# Nanobody substitutions against an ArsR family regulator

The target is an ArsR family transcriptional regulator from Actinomycetes.

Target sequence: MELAVEVFGMLADATRVRIVLALRDAGELSVNHLADILDKQPAAVSQHLAKLRLARIVATRQEGQRVFYRLGNEHASRLVTDAIFQAEHSLGGTPRHHHAEAAGAEDSA

Starting nanobody, numbered sequentially along the chain: QLQLVESGGGLVQAGGSMRLSCAASRNVTSYIVGWHRQAPGKQRELVAKIYGGITNYADSVKGRFTISRDNTKNTVYLQMNSLKVEDTAVYYCAARDLGSIWSYWGQGTQVTVSS

The predicted pose of the binder on its target:
Amino acid sequence: MELAVEVFGMLADATRVRIVLALRDAGELSVNHLADILDKQPAAVSQHLAKLRLARIVATRQEGQRVFYRLGNEHASRLVTDAIFQAEHSLGGTPRHHHAEAAGAEDSA
Amino acid sequence: QLQLVESGGGLVQAGGSMRLSCAASRNVTSYIVGWHRQAPGKQRELVAKIYGGITNYADSVKGRFTISRDNTKNTVYLQMNSLKVEDTAVYYCAARDLGSIWSYWGQGTQVTVSS
Repeated sequence: MELAVEVFGMLADATRVRIVLALRDAGELSVNHLADILDKQPAAVSQHLAKLRLARIVATRQEGQRVFYRLGNEHASRLVTDAIFQAEHSLGGTPRHHHAEAAGAEDSA
Repeated sequence: QLQLVESGGGLVQAGGSMRLSCAASRNVTSYIVGWHRQAPGKQRELVAKIYGGITNYADSVKGRFTISRDNTKNTVYLQMNSLKVEDTAVYYCAARDLGSIWSYWGQGTQVTVSS
């Protein structure tokens, strides 16, 4: 029970949600790649990645001096996708959410 | 080489909407694709970019413009709503690798917003 609450706590942040989606789409990314994709400073992204790693949402692989991040499994991306669909249905509109389109147009720190 | 061709520009009244298309000569899913614009006498500025499902916008267009892609057509779109006269510019589609400079550019399409 406490582990599941920790997962939801980690996913209750727009930047961490965007990290999860970027890793789903790319497979593996470095801190600098994520910073480029998200328009965030590498230090800020690194802090989010540390939290996601402690919650076992992401895993690392070292290649020489570089660290690459990937999703530990597919569950976090499924949770994020389901939360987006739930939010769209709660607004009562006609949700034409595609994984590549307008959803997530808003940035967060 | 990757080739990008913009279309959809033209004249539109303030408050109106317009959608730009950027057709790529091949799959661009591994690239960051972005729309830039250059108004007369101004520097070229990034308006929006997309990588996978992740989008980013300039503050001046946030909430009014939406970037999207259709990977089955190798096409990236810019939906522009609530257009203002200051949105008048030549709009360029561009692509780059992660961590690189913008290396591939289209020829541009003119957008003119009249009051």

Every structure and outcome here reflects a computational prediction of the interface, not a laboratory measurement.

## R96Y

The predicted effect of R96Y is strongly unfavorable for binding. In the starting design, our initial reference, Arg96 in the binder's CDR3 forms a salt bridge with target Asp36. Tyrosine replaces that flexible, positive side chain with a neutral ring, and the mutant cannot be placed reliably on the target. Lost charge and awkward shape may both contribute. Arg96 stays.

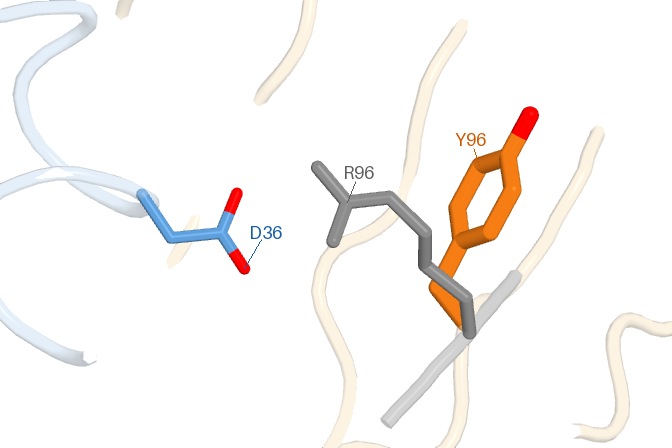
R96Y laid onto the earlier design's pose near target Asp36, with the old side chain gray, the new one orange and the target blue. These views use one predicted model apiece and draw its polar contacts as dashes; the text goes by what most predictions agree on, which may be fewer bonds.

## N56L

According to the prediction, N56L makes the binder worse at holding the target. Asn56 in CDR2 hydrogen-bonds to target Arg18 and the Ile37 backbone while resting against Asp39. Leucine touches target Leu38 and Asp39, but its side chain cannot hydrogen-bond, which probably explains the decline. Nearby, binder Lys49 loses its salt bridge to target Asp36, binder Ile54 its contact with Ala22, and binder Thr55 its backbone bond to Arg18. Asn56 is kept.

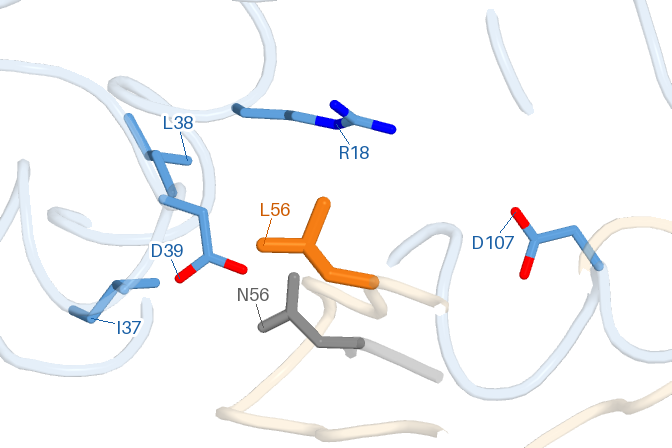
N56L with target Arg18, Ile37, Leu38 and Asp39.

## R96N

Should R96N be adopted, the target is expected to be held more weakly. The CDR3 salt bridge to target Asp36 becomes a hydrogen bond, and the binder shifts. Its Ile32 gains contact with target Asp36 and Ile37, while its Gly99 loses a backbone bond to Asp36. Taken with the tyrosine mutant, this suggests that arginine's charge and reach matter beyond simple hydrogen bonding. The reference is unchanged.

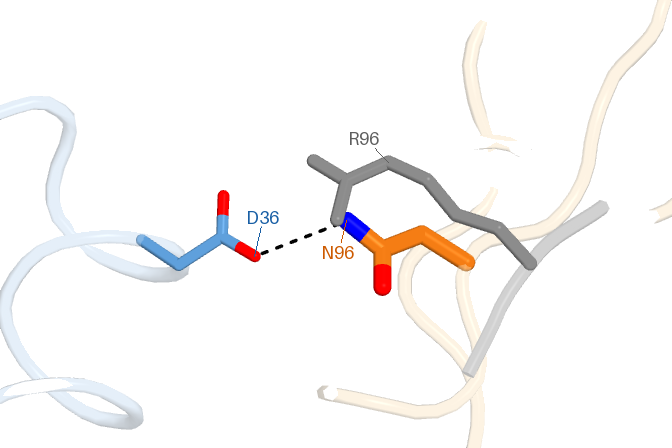
R96N beside target Asp36.

## I54W

For the I54W mutant, predicted affinity falls sharply relative to the reference. Ile54 in CDR2 nestles among target Arg18, Leu21, Ala22 and Ile37, all on helices. With tryptophan, no dependable arrangement of the complex emerges. Both side chains are hydrophobic, so the likely problem is fitting a broad indole into a space that suits isoleucine. Ile54 remains.

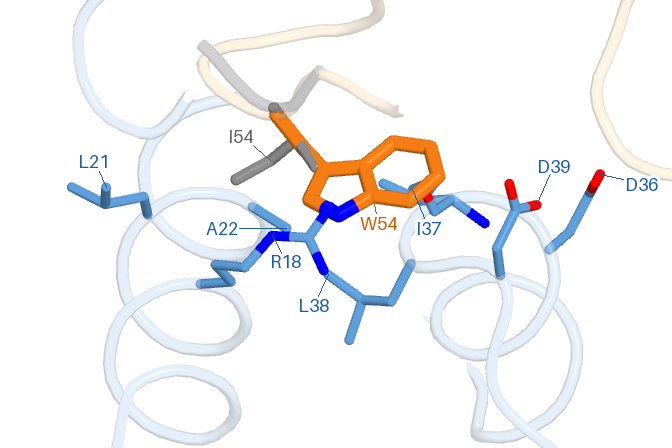
I54W laid onto the earlier design's pose among target residues including Arg18, Leu21, Ala22 and Ile37.

## G99I

The computed effect of G99I on binding is highly unfavorable. Gly99 in CDR3 hydrogen-bonds through its backbone to target Asp36, whereas the mutant's position on the target is uncertain. A nonpolar side chain that branches close to the backbone may crowd this polar spot or restrict the loop's shape. The substitution is dropped.

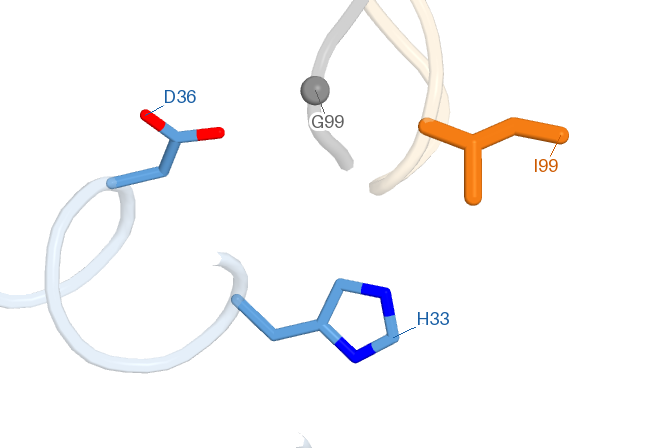
G99I with target His33 and Asp36.

## G99N

The prediction has G99N making the binder better at holding the target. The pose adjusts, and Asn99 preserves glycine's backbone bond to target Asp36. It also hydrogen-bonds to the backbone of target Asn32 and His33, and lies against both residues and Asp36. A small amide seems to suit this stretch of helix, offering polar partners that isoleucine cannot. This mutant becomes the reference.

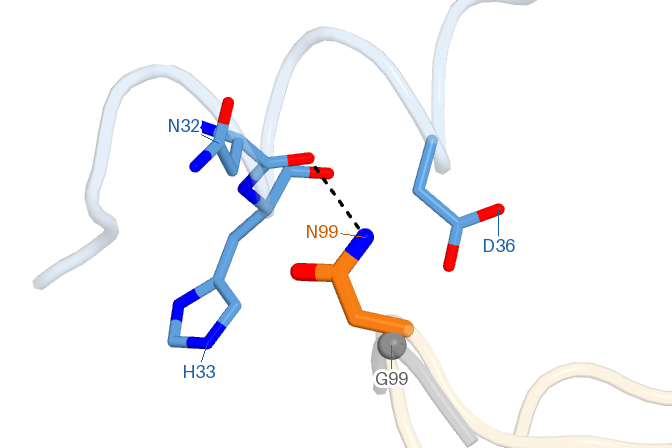
G99N with target Asn32, His33 and Asp36.

## L98W

With L98W in place, the target is predicted to be held far more weakly. Leu98 in CDR3 sits against target His33 and Ile37, and the tryptophan mutant has no trustworthy binding geometry. The much larger ring probably cannot occupy leucine's place against the helix without displacing the loop. Leu98 is retained.

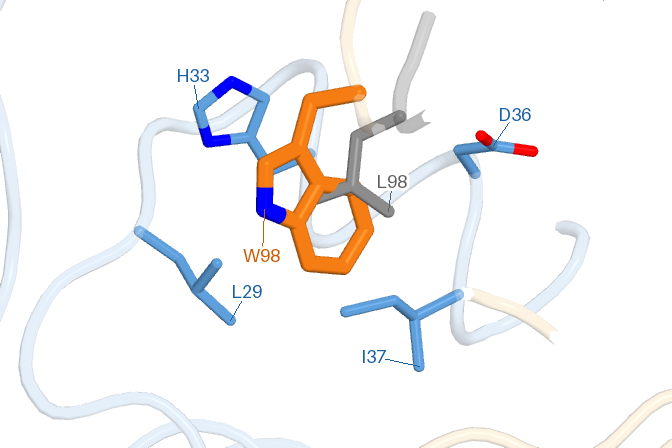
L98W with target Leu29, His33, Asp36 and Ile37.

## L98H

For L98H, modelled affinity drops far below that of the reference. No reliable pose replaces the one in which Leu98 meets target His33 and Ile37. Histidine is smaller than tryptophan, so bulk is unlikely to be the only constraint here. Its flat, polar ring may be a poor partner for the target's aliphatic Ile37. The mutant is set aside.

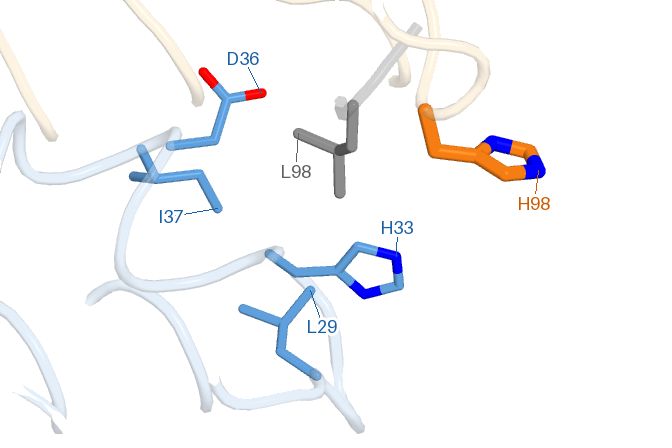
L98H laid onto the earlier design's pose beside target Leu29, His33, Asp36 and Ile37.

## L98N

L98N has a strongly unfavorable predicted effect on binding. Asparagine is close to leucine in size, yet the prediction cannot settle where this binder sits. That points to leucine's nonpolar surface as an important part of its contact with target His33 and Ile37, since an amide is costly to bury without hydrogen-bond partners. The reference keeps leucine.

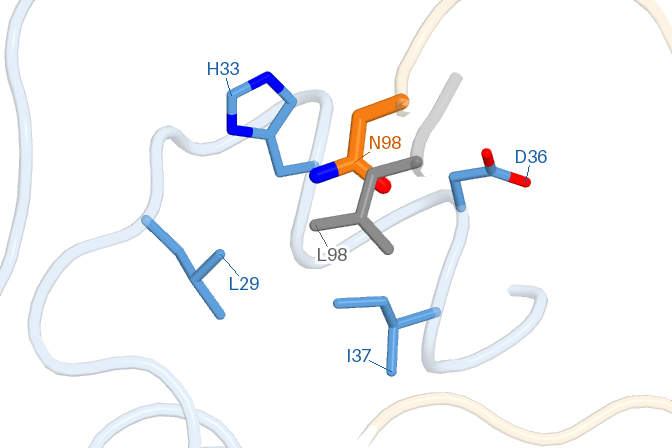
L98N near target Leu29, His33, Asp36 and Ile37.

## Y51L

By the prediction, Y51L leaves the binder much worse at holding the target. Tyr51 in CDR2 lies against target Ala26 and Ile37, while the leucine mutant cannot be positioned with confidence. Leucine is hydrophobic but shorter and not flat, so it may fail to span the two target residues as the ring does. Tyr51 stays.

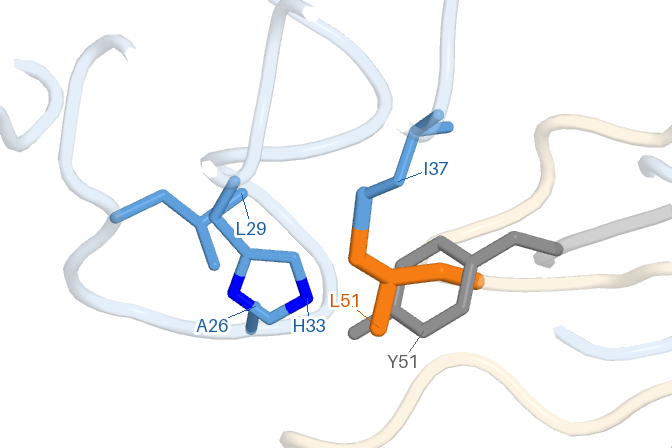
Y51L with target Ala26, Leu29, His33 and Ile37.

## L98I

Should L98I be adopted, the expected hold on the target is weaker. Isoleucine still meets target His33 and Ile37, but the binder moves, bringing its Ile54 against target Leu38. These contacts do not explain the decline. Possibly, moving the branch closer to the backbone spoils the fit even though the chemistry is conserved. The substitution is not carried forward.

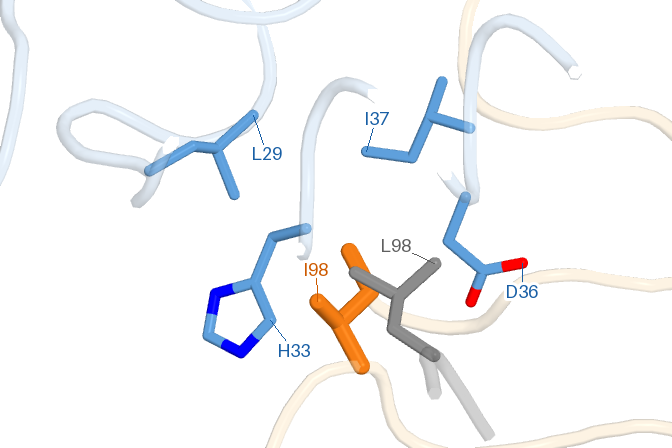
L98I beside target Leu29, His33, Asp36 and Ile37.

## I32L

For the I32L mutant, computed affinity falls steeply against the reference. This CDR1 position only grazes target Asp36 with either side chain, but the pose changes. Binder Asn99 loses both its backbone bond and its packing with target Asp36, while gaining a hydrogen bond to His33, and binder Lys49 gains packing against target Asp39. The damage therefore looks indirect, perhaps because Ile32 helps position CDR3. Ile32 is kept.

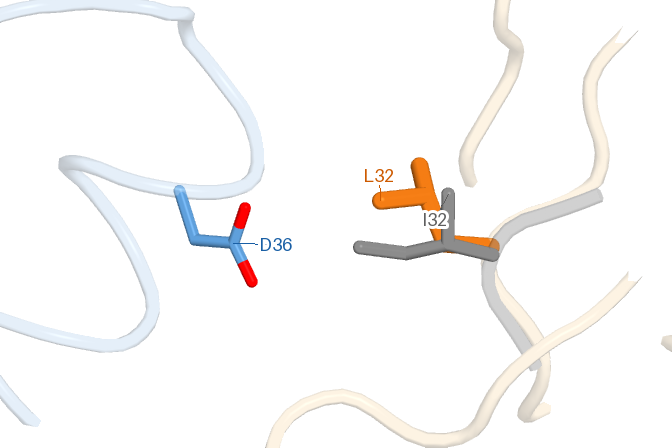
I32L near target Asp36.

## G52Y

The predicted effect of G52Y is favorable for binding. Gly52 in CDR2 makes only glancing contact with target Asp25 and Glu101, whereas tyrosine settles against Asp25 and Ala26. The binder shifts and gives up the backbone bond from its Gly53 to target Asp25. The helix surface covered by the new ring apparently outweighs that loss. Tyr52 joins Asn99 in the reference.

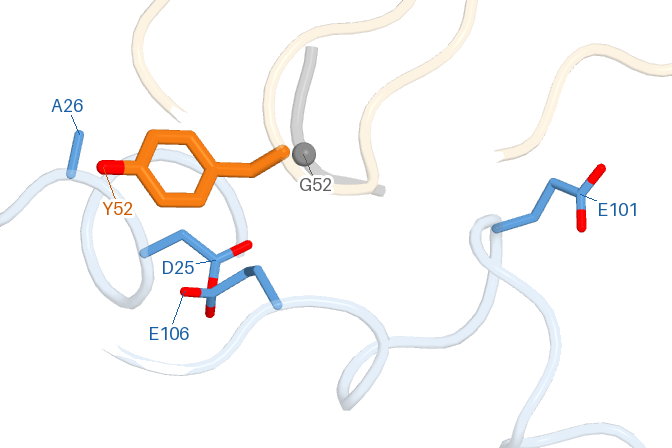
G52Y with target Asp25, Ala26, Glu101 and Glu106.

## Y51F

According to the prediction, Y51F makes the binder neither appreciably better nor worse at holding the target. Phenylalanine meets target Ala26 and Ile37 just as tyrosine does. Set beside the leucine result, this suggests that the aromatic ring does the work and the hydroxyl adds little. With no clear gain, the reference retains Tyr51.

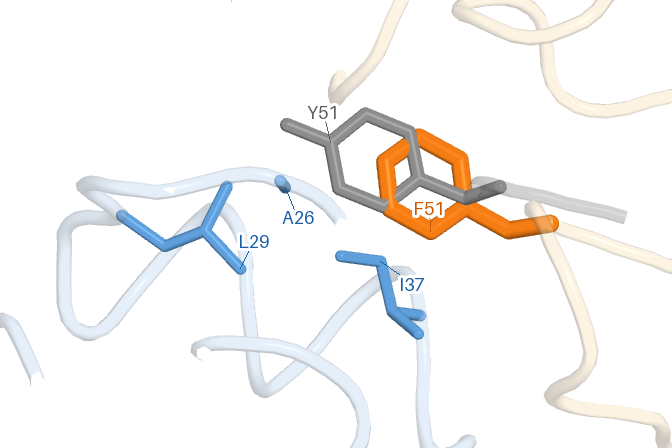
Y51F with target Ala26, Leu29 and Ile37.

## G53V

With G53V adopted, the target is predicted to be held more tightly. In the reference, Gly53 of CDR2 merely brushes target Asp25, its backbone bond having gone with G52Y. Valine reaches target Leu21, and this pairing of aliphatic side chains plausibly supplies the gain by shielding nonpolar surface from water. Val53 is carried forward with Tyr52 and Asn99.

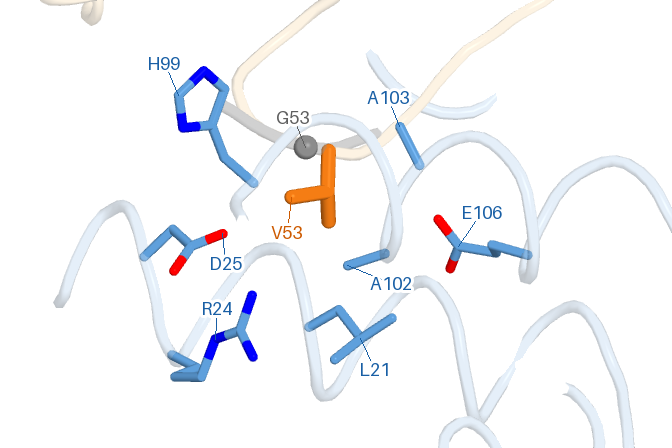
G53V among target residues including Leu21, Arg24 and Asp25.

## Y51F again

For Y51F in the updated reference, predicted affinity stays about level. Either ring still rests on target Ala26 and Ile37. Having valine two positions along CDR2 evidently creates no new need for the hydroxyl, and no clear advantage in removing it. Tyr51 again remains.

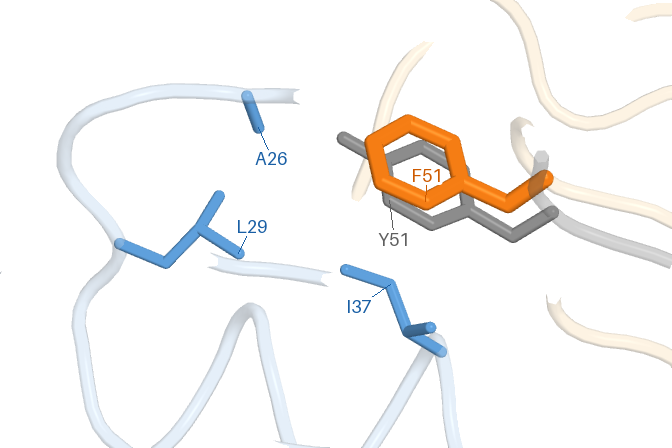
Y51F beside target Ala26, Leu29 and Ile37.

## N56H

The modelled effect of N56H is unfavorable for binding. Histidine stays against target Asp39 and forms a hydrogen bond to it, but asparagine's bonds to target Arg18 and the Ile37 backbone disappear. Leucine loses the same bonds, so this CDR2 position seems to need those particular partners, and a bond elsewhere does not compensate. Asn56 is retained.

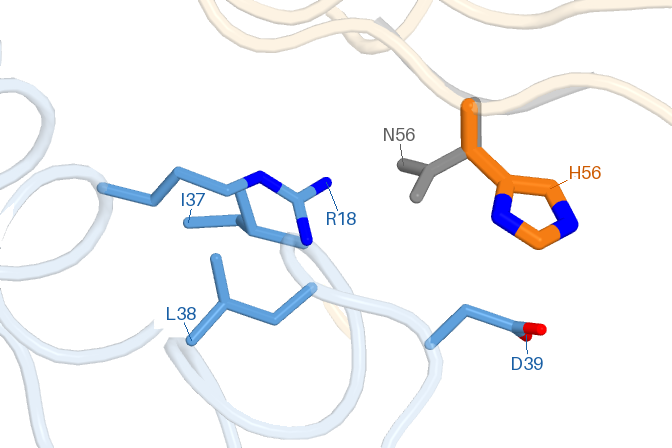
N56H with target Arg18, Ile37, Leu38 and Asp39.

## N99Y

In the prediction, N99Y makes the binder worse at holding the target. The pose shifts, and tyrosine keeps the backbone bond to target Asp36 and the contact with Asn32. It lacks asparagine's hydrogen bonds to the target backbone at Asn32 and His33, along with the packing against His33 and Asp36. The compact amide probably matches this helix better than a long ring can. Asn99 stays.

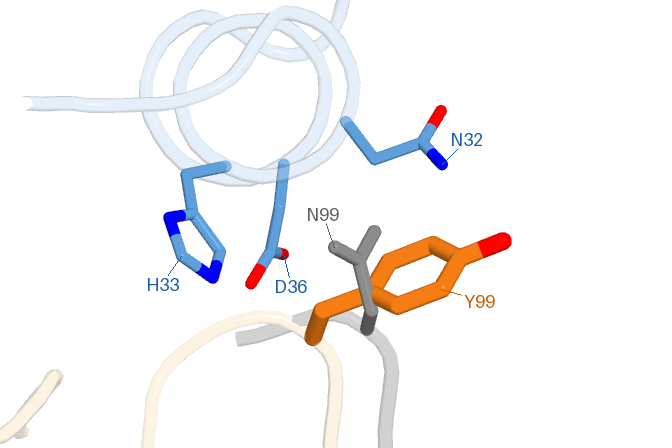
N99Y with target Asn32, His33 and Asp36.

## Y51R

Should Y51R be adopted, the target is expected to be held much more weakly. The substitution removes the CDR2 ring that covers target Ala26 and Ile37, and the mutant finds no convincing placement. A flexible, charged side chain is presumably ill suited to this nonpolar patch, consistent with the preference for tyrosine or phenylalanine. The reference stands.

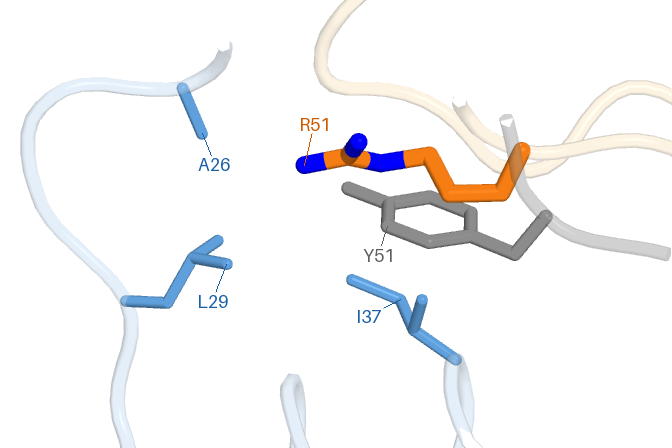
Y51R with target Ala26, Leu29 and Ile37.

## The resulting design and what the target wants

The best design of the series combines G52Y, G53V and G99N. It ranks far above the start in predicted binding, and its interface is modelled with confidence.

Final sequence: QLQLVESGGGLVQAGGSMRLSCAASRNVTSYIVGWHRQAPGKQRELVAKIYYVITNYADSVKGRFTISRDNTKNTVYLQMNSLKVEDTAVYYCAARDLNSIWSYWGQGTQVTVSS

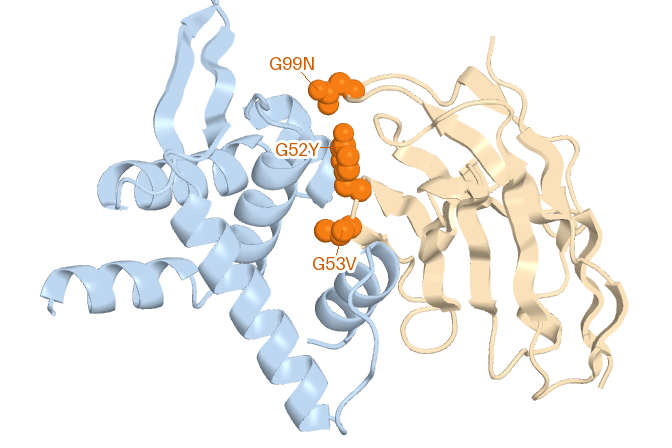
The whole final complex, with the target pale blue, the binder pale orange and the side chains introduced by G52Y, G53V and G99N as orange spheres.

The predictions favor a binder that uses CDR2 and CDR3 to surround target Ile37 with closely fitted nonpolar side chains. On the binder, that means an aromatic ring at 51, either tyrosine or phenylalanine, with isoleucine at 54 and leucine at 98. Tyr52 and Val53 improve on glycine, apparently by extending the covered surface across target Asp25, Ala26 and Leu21.

Around that core, the predictions favor specific polar partners. Binder Arg96 supplies a positive charge for target Asp36. Binder Asn56 links target Arg18 and the Ile37 backbone, and binder Asn99 engages the target backbone at Asn32 and His33. Binder Lys49 also forms salt bridges with target Asp36 and Asp39, and the backbone of binder Thr55 bonds to target Arg18, although neither position is tested by substitution.

The changes to avoid in the binder, as far as these predictions go, are tryptophan at 54 or 98, polar residues at 98, leucine or arginine at 51, neutral replacements for Arg96, and exchanging the amides at 56 and 99 for aliphatic groups or rings. Even swapping leucine and isoleucine carries a predicted cost at 98, and a large one at 32, a position that hardly meets the target.